Student: The target is a recombinase, and the sequence may be only one domain of it: MPYYIKRKPKKKEKPFPLFDKAGVKIKKKPDLVAKLDKVFSRYIRLRDCMPNGYFRCISCGKIKPYEQADCGHFHSRRHMATRFDEDNAHAECKSCNRFSADHLIHYEKNLKSKIGQQRFDKLAWKAGQTKKWADFELIELTKYYKALGDKLSKEKGL
The starting binder, a minibinder of 66 residues: QTEAEREIERLEQELSRLADRLEAAWANLLAVEEGAADEEQIKREFRDALHDFNQAARRLARREAQ
Every structure and every effect on binding here is a model's reasonable guess, not a measurement.

Student: The first round tries p.Leu22Tyr. The binder's Leu22 is on helix 1 and rests against the target's Met50, in a loop. What does a larger, aromatic side chain do there?

Tutor: Computed binding stays about level, so the starting design remains the incumbent. Tyr22 keeps the contact with the target's Met50 and adds one with Asn52 in the same loop. One extra contact evidently need not shift the prediction, and the contacts don't say why.

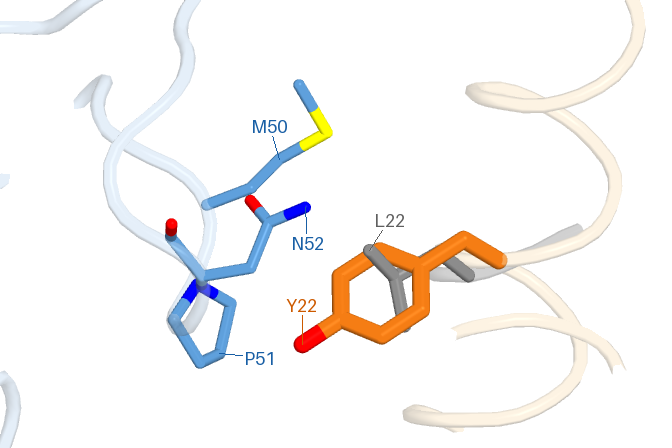
Close-up of p.Leu22Tyr with the target's Met50, Pro51 and Asn52; the old side chain is gray, the new one orange and the target's residues blue. These views use one predicted model apiece and draw its polar contacts as dashes; the text counts only contacts that most of the models share.

Student: Next is p.Arg63Ala. Arg63 is on the binder's helix 2 and has no lasting contact with the target. Does removing its charge matter?

Tutor: Hardly: predicted affinity is essentially unchanged, and the incumbent stays. Ala63 doesn't touch the target either. That probably explains the result, since a side chain that wasn't engaged leaves little to lose.

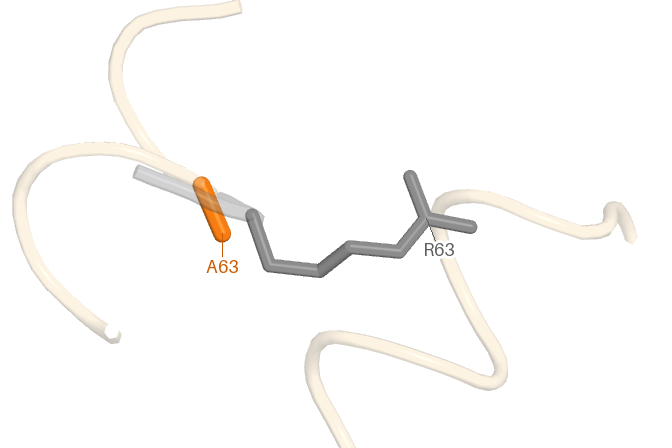
Close-up of p.Arg63Ala, with no target residue near enough to be drawn.

Student: Now p.Phe53Val, also on helix 2. The binder's Phe53 touches four target residues: Met50 and Asn52 in the loop, and Tyr54 and Ile63 in strands. Could a smaller hydrophobic residue do the same work?

Tutor: Not according to the model: this replacement is predicted to impair binding, and the incumbent keeps Phe53. With Val53 the binder is no longer placed with confidence, so there are no new contacts to compare. The likely reason is size, because valine is too small to reach everything the phenylalanine ring covers.

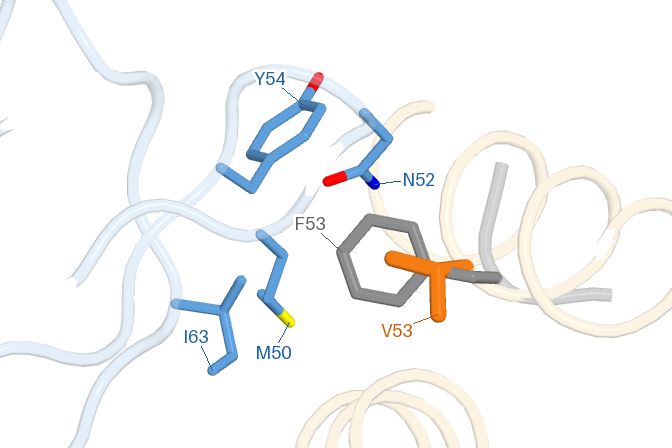
Close-up of p.Phe53Val with the target's Met50, Asn52, Tyr54 and Ile63.

Student: The following round combines p.Glu23Met + p.Trp26Tyr + p.Arg44Gln. On helix 1, Glu23 lies against the target's Met50 and Trp26 against its Pro51. Arg44, on helix 2, has no steady contact.

Tutor: Computed binding goes up, and all three replacements carry forward into a new incumbent. Met23 now touches the target's Pro51 as well as Met50, Tyr26 stays on Pro51, and Gln44 remains free of the target. Swapping a charged side chain for a hydrophobic one beside Met50 and Pro51 plausibly helps, but the three were made together, so none can claim the gain.

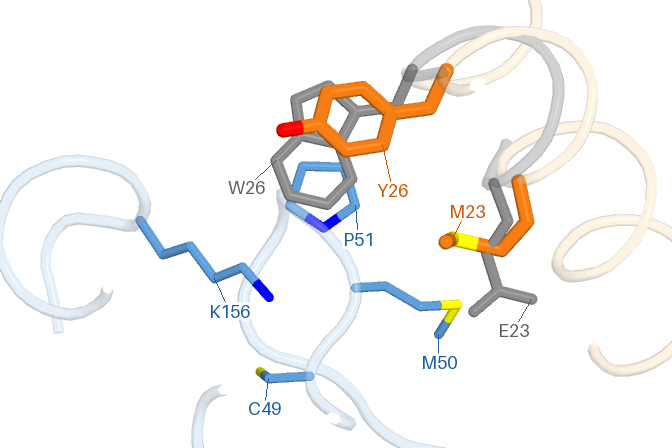
Close-up of p.Glu23Met and p.Trp26Tyr with the target's Cys49, Met50, Pro51 and Lys156.

Student: Then p.Leu22Tyr returns, this time alongside Met23, Tyr26 and Gln44. In this incumbent, Leu22 only grazes the target's Asn52. It made no real difference before, so why would it now?

Tutor: Yet here the model gives a large predicted gain, and Tyr22 joins the incumbent. It rests firmly against the target's Asn52, while the binder's Leu50 and Phe53 give up their own contacts with that residue. Tyrosine offers both an aromatic ring and a polar group, which may suit a polar asparagine. The wider lesson is that a replacement's value depends on its neighbors: the same change was neutral in the starting design.

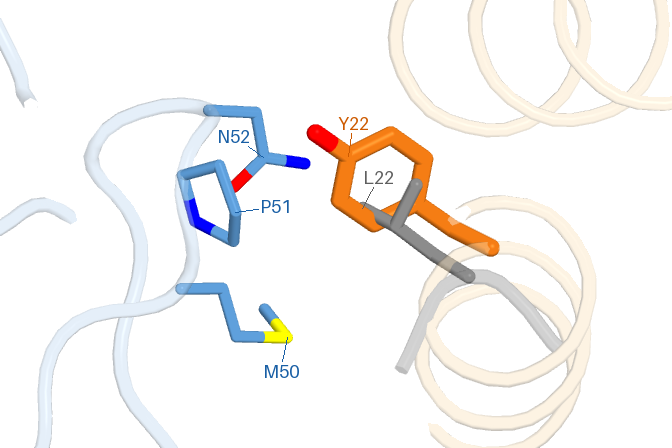
Close-up of p.Leu22Tyr with the target's Met50, Pro51 and Asn52.

Student: The next round is p.Ala19Glu + p.Tyr22Phe + p.Met23Trp, all on helix 1. Ala19 sits against the target's Met50 and Ile63, Tyr22 against Asn52, and Met23 against Met50 and Pro51.

Tutor: Predicted affinity decreases sharply, and the incumbent is kept. The model can't settle on a dependable placement for this variant. One suspect is Glu19, which puts a larger, charged side chain where a small one faced hydrophobic residues. The round can't separate it from Phe22 or Trp23, though.

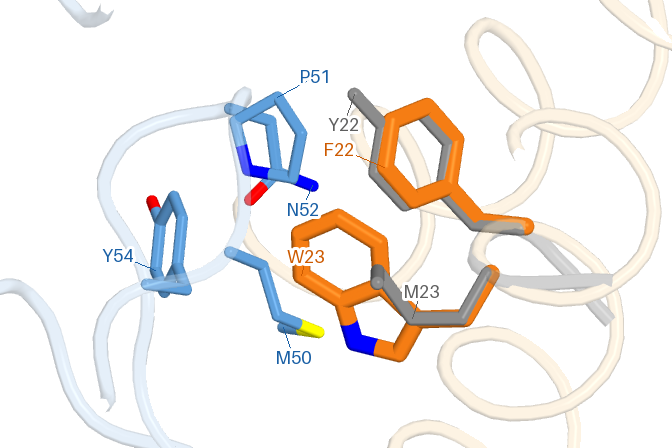
Close-up of p.Met23Trp and p.Tyr22Phe, laid onto the earlier design's pose, with the target's Met50, Pro51, Asn52 and Tyr54.

Student: Now p.Glu12Gln + p.Ser16Tyr + p.Phe53Asn. On helix 1, Glu12 forms a salt bridge with the target's Lys62, and Ser16 hydrogen-bonds to Arg56 through both its backbone and its side chain. On helix 2, Phe53 covers Met50, Tyr54 and Ile63.

Tutor: This is a large predicted loss, so none of the three is adopted. Again the modelled complex is too uncertain to read contacts from. Gln12 has no charge to pair with the target's lysine, and Asn53 replaces a hydrophobic ring with a small polar group, so several anchors may be weakened at once. How much each contributes remains open.

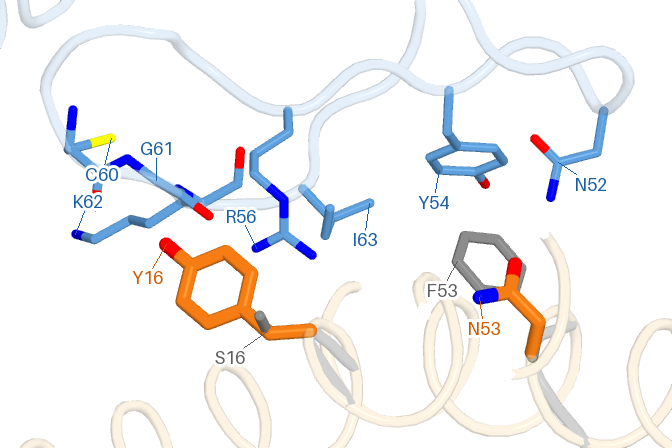
Close-up of p.Phe53Asn and p.Ser16Tyr, laid onto the earlier design's pose, with the target's Asn52, Tyr54, Arg56, Cys60, Gly61, Lys62 and Ile63.

Student: Next comes p.Asp20Glu + p.Tyr22Thr. Asp20, on helix 1, makes a salt bridge with the target's Arg56, and Tyr22 still sits on Asn52. Glutamate at least keeps the negative charge.

Tutor: Even so, computed binding goes far down and the incumbent stands. The pose is unreliable, so the fate of the salt bridge can't be judged. Losing the aromatic ring at position 22 is a reasonable suspect, but the longer acid at position 20 may matter too.

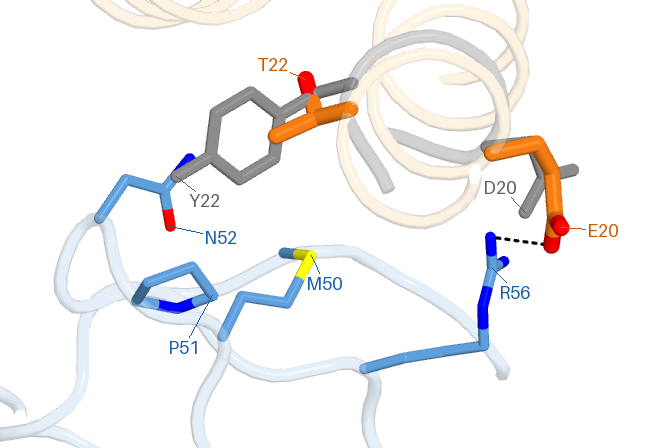
Close-up of p.Tyr22Thr and p.Asp20Glu with the target's Met50, Pro51, Asn52 and Arg56.

Student: Thr22 appears again in p.Glu12Gln + p.Tyr22Thr. The old residues are the same: Glu12 paired with the target's Lys62, and Tyr22 against its Asn52.

Tutor: The pair is predicted to impair binding severely, and the incumbent is unchanged. This time the contacts can be read. Gln12 still touches Lys62, but its side chain now hydrogen-bonds to the backbone of the target's Ile63 in place of the salt bridge. Thr22 touches Met50 rather than Asn52. The binder's Phe46, Leu50 and Phe53 gain loop contacts, while Met23 loses Pro51. A lost charge pair and a lost ring probably both count, in unknown proportion.

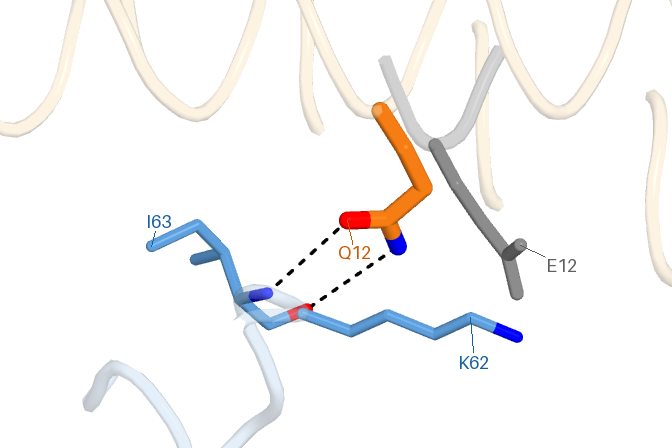
Close-up of p.Glu12Gln with the target's Lys62 and Ile63.

Student: What about p.Glu12Asp by itself? It shortens the acid that pairs with the target's Lys62 but keeps its charge.

Tutor: Predicted affinity holds about steady, so the incumbent retains Glu12. Asp12 keeps both the contact and the salt bridge with Lys62, and the side chain of the binder's Tyr22 gains a hydrogen bond to the backbone of Asn52. Keeping the negative charge opposite a lysine seems to be enough here.

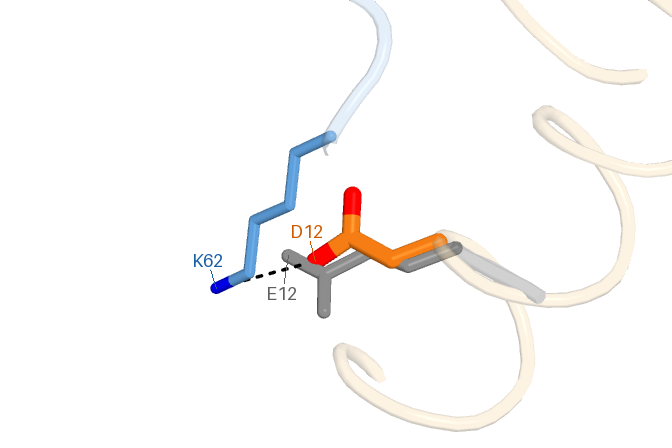
Close-up of p.Glu12Asp with the target's Lys62.

Student: Next, p.Ala19Arg + p.Tyr26Phe + p.Glu64Asp. Ala19 touches the target's Met50 and Ile63, and Tyr26 touches Pro51. Glu64, on helix 2, comes only marginally near the target's Lys64.

Tutor: The model predicts a large loss, and the incumbent goes on without them. No trustworthy pose emerges. Arg19 is long and charged where the small alanine met hydrophobic residues, which may be the main trouble, though Phe26 and Asp64 came with it.

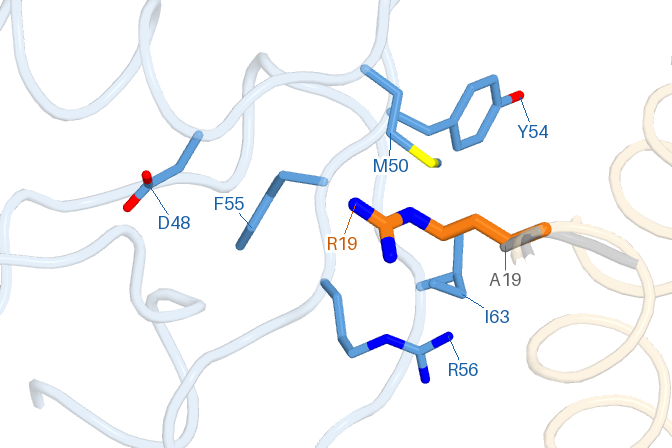
Close-up of p.Ala19Arg, laid onto the earlier design's pose, with the target's Asp48, Met50, Tyr54, Phe55, Arg56 and Ile63.

Student: Then p.Tyr22Trp + p.Met23Leu. Both new residues are hydrophobic, and tryptophan is a bigger ring. Tyr22 sits on the target's Asn52, and Met23 on Met50 and Pro51.

Tutor: Computed binding drops a long way, and the incumbent keeps Tyr22 and Met23. Trp22 touches both Pro51 and Asn52, but Leu23 keeps only Met50. The binder's Phe53 also trades its contact with Met50 for one with Asn52. Perhaps the bulkier tryptophan disturbs its neighbors, though the pair can't be untangled.

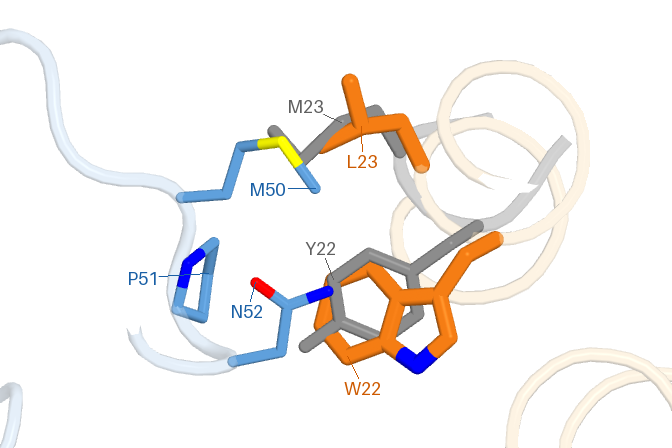
Close-up of p.Tyr22Trp and p.Met23Leu with the target's Met50, Pro51 and Asn52.

Student: A subtler one: p.Leu15Ile. Leu15, on helix 1, lies against the target's Ile63, and isoleucine is equally hydrophobic.

Tutor: It still brings a plain predicted loss, so Leu15 stays in the incumbent. Ile15 keeps its contact with Ile63, and Tyr22's side chain even gains a hydrogen bond to the backbone of Asn52. But the binder's Phe53 loses the target's Met50. The branched shape of isoleucine may fit less well, even with hydrophobicity preserved.

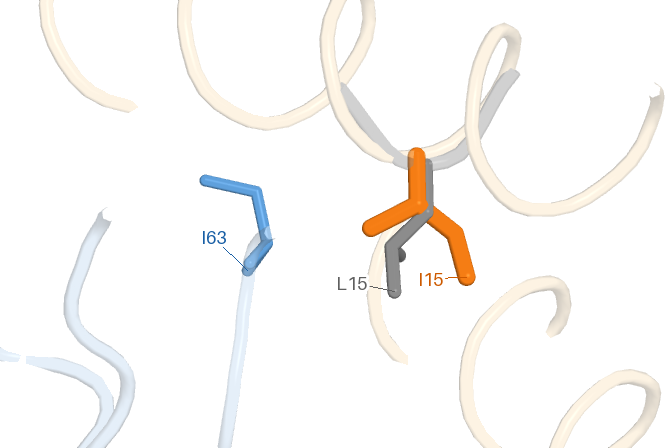
Close-up of p.Leu15Ile with the target's Ile63, the old binder laid onto the new pose.

Student: Now p.Gln41Arg + p.Phe46His, both on helix 2. Neither old residue has a steady contact with the target in this incumbent.

Tutor: The pair is predicted to improve binding, and both replacements carry forward into a new incumbent. Neither Arg41 nor His46 holds a steady target contact, so the contacts don't explain the gain, and it can't be divided between the two.

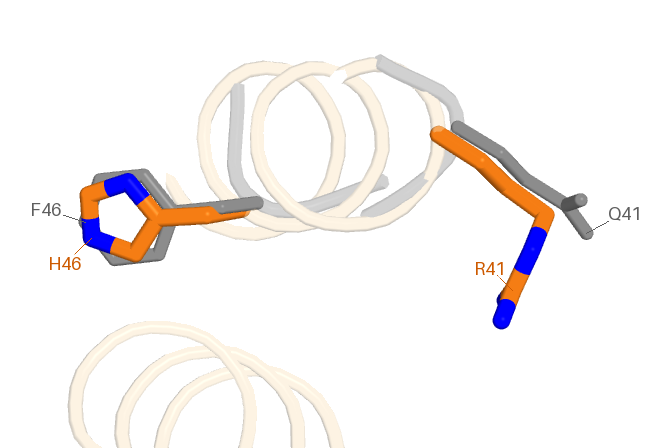
Close-up of p.Gln41Arg and p.Phe46His, with no target residue near enough to be drawn.

Student: On that incumbent, p.Tyr26Trp + p.Phe53Glu restores the starting tryptophan at 26 and puts an acid at 53. Tyr26 touches the target's Pro51, and Phe53 touches Met50, Tyr54 and Ile63.

Tutor: Predicted affinity decreases greatly, and the incumbent holds. The placement is again unreliable. Glu53 puts a negative charge where a ring met largely hydrophobic surroundings, the likelier cause given that Val53 alone already does harm. Trp26 can't be cleared, however.

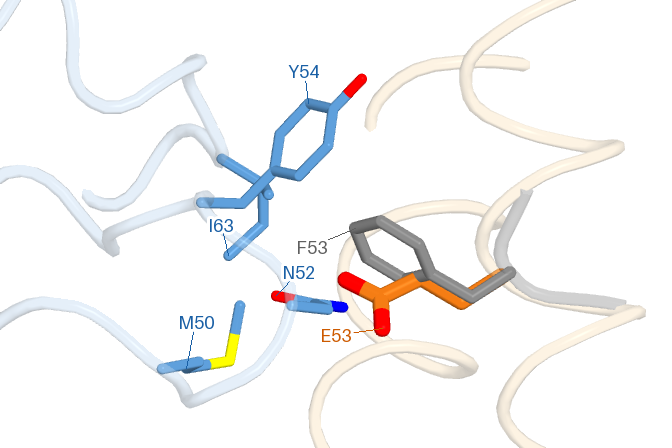
Close-up of p.Phe53Glu, laid onto the earlier design's pose, with the target's Met50, Asn52, Tyr54 and Ile63.

Student: And p.Tyr22His + p.Ala57Arg? Tyr22 now touches the target's Pro51 and Asn52, and Ala57, on helix 2, touches Tyr54. Both new side chains could form hydrogen bonds.

Tutor: They do, yet the model shows a large predicted loss, and the incumbent remains. His22 keeps both contacts and hydrogen-bonds to Asn52; Arg57 stays on Tyr54 and hydrogen-bonds to it. Meanwhile, the binder's Phe53 loses Met50. That lost hydrophobic contact may be part of the cost, as it also goes missing with Ile15 and with the Trp22 pair. Added hydrogen bonds don't guarantee a better prediction.

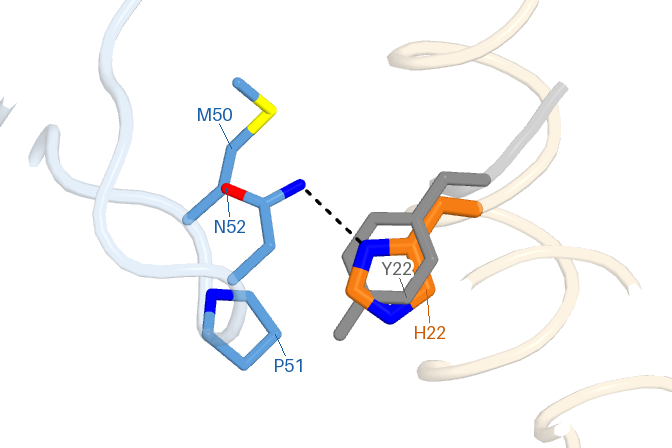
Close-up of p.Tyr22His with the target's Met50, Pro51 and Asn52.

Student: Next, p.Leu15Val + p.Ser16Pro + p.Met23Ile. Leu15 touches the target's Ile63, Ser16 makes its two kinds of hydrogen bond to Arg56, and Met23 touches Met50 and Pro51.

Tutor: Computed binding falls steeply, so the incumbent is untouched. The model offers no firm pose. Proline tends to disrupt a helix, which makes Pro16 a strong suspect, but Val15 and Ile23 arrive with it.

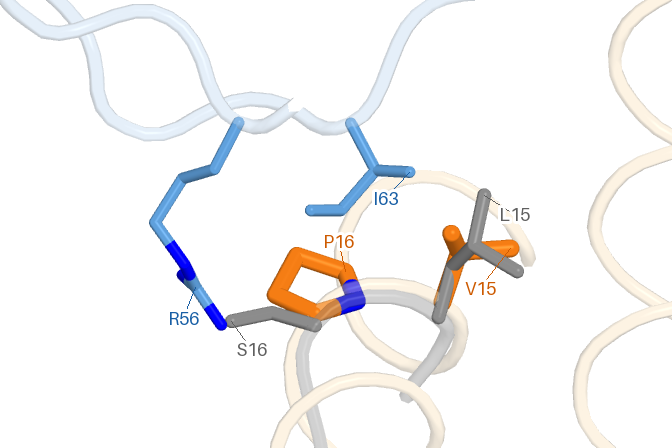
Close-up of p.Ser16Pro and p.Leu15Val with the target's Arg56 and Ile63.

Student: So which design is the overall best?

Tutor: The incumbent from the Arg41 and His46 round, with a large predicted gain over the start. It also carries Tyr22, Met23, Tyr26 and Gln44: QTEAEREIERLEQELSRLADRYMAAYANLLAVEEGAADEERIKQEHRDALHDFNQAARRLARREAQ

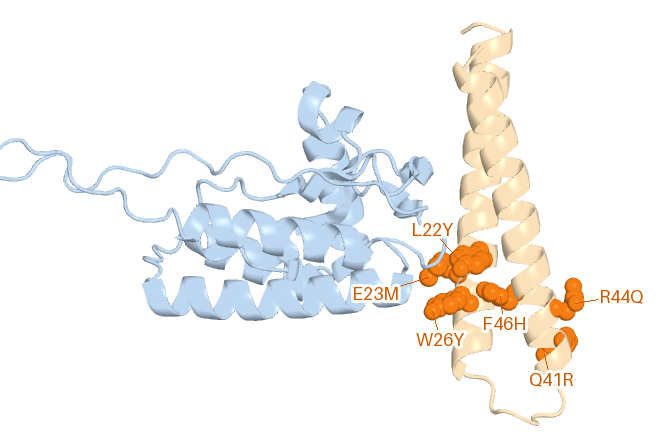
The whole final complex, target pale blue and binder pale orange, with the side chains that differ from the start as orange spheres.

Student: What does this target want from a binder, then?

Tutor: The predictions favor a helix 1 that matches charge with charge and keeps hydrophobic residues on the loop. Position 12 wants an acid for the target's Lys62: aspartate serves as well as glutamate, while glutamine appears only in rounds that lose. Asp20 pairs with Arg56, and Ser16 hydrogen-bonds to it; their replacements were tested only in combinations, so keeping them is the cautious choice. Position 15 favors leucine against Ile63, since isoleucine alone does worse. Position 19 probably needs to stay small, with no charge.

Around Met50, Pro51 and Asn52, the favored set is Tyr22, Met23 and Tyr26. Tyr22 has the clearest support, but only once its neighbors are in place. The alternatives at these three positions all lose in combinations, so their separate costs are unknown.

On helix 2, Phe53 is the key: avoid shrinking it, and probably avoid making it polar or charged. Ala57 is best left small, with the same doubt about combinations. Position 63 tolerates change, and the benefit at 41 and 46 has no explanation in the contacts.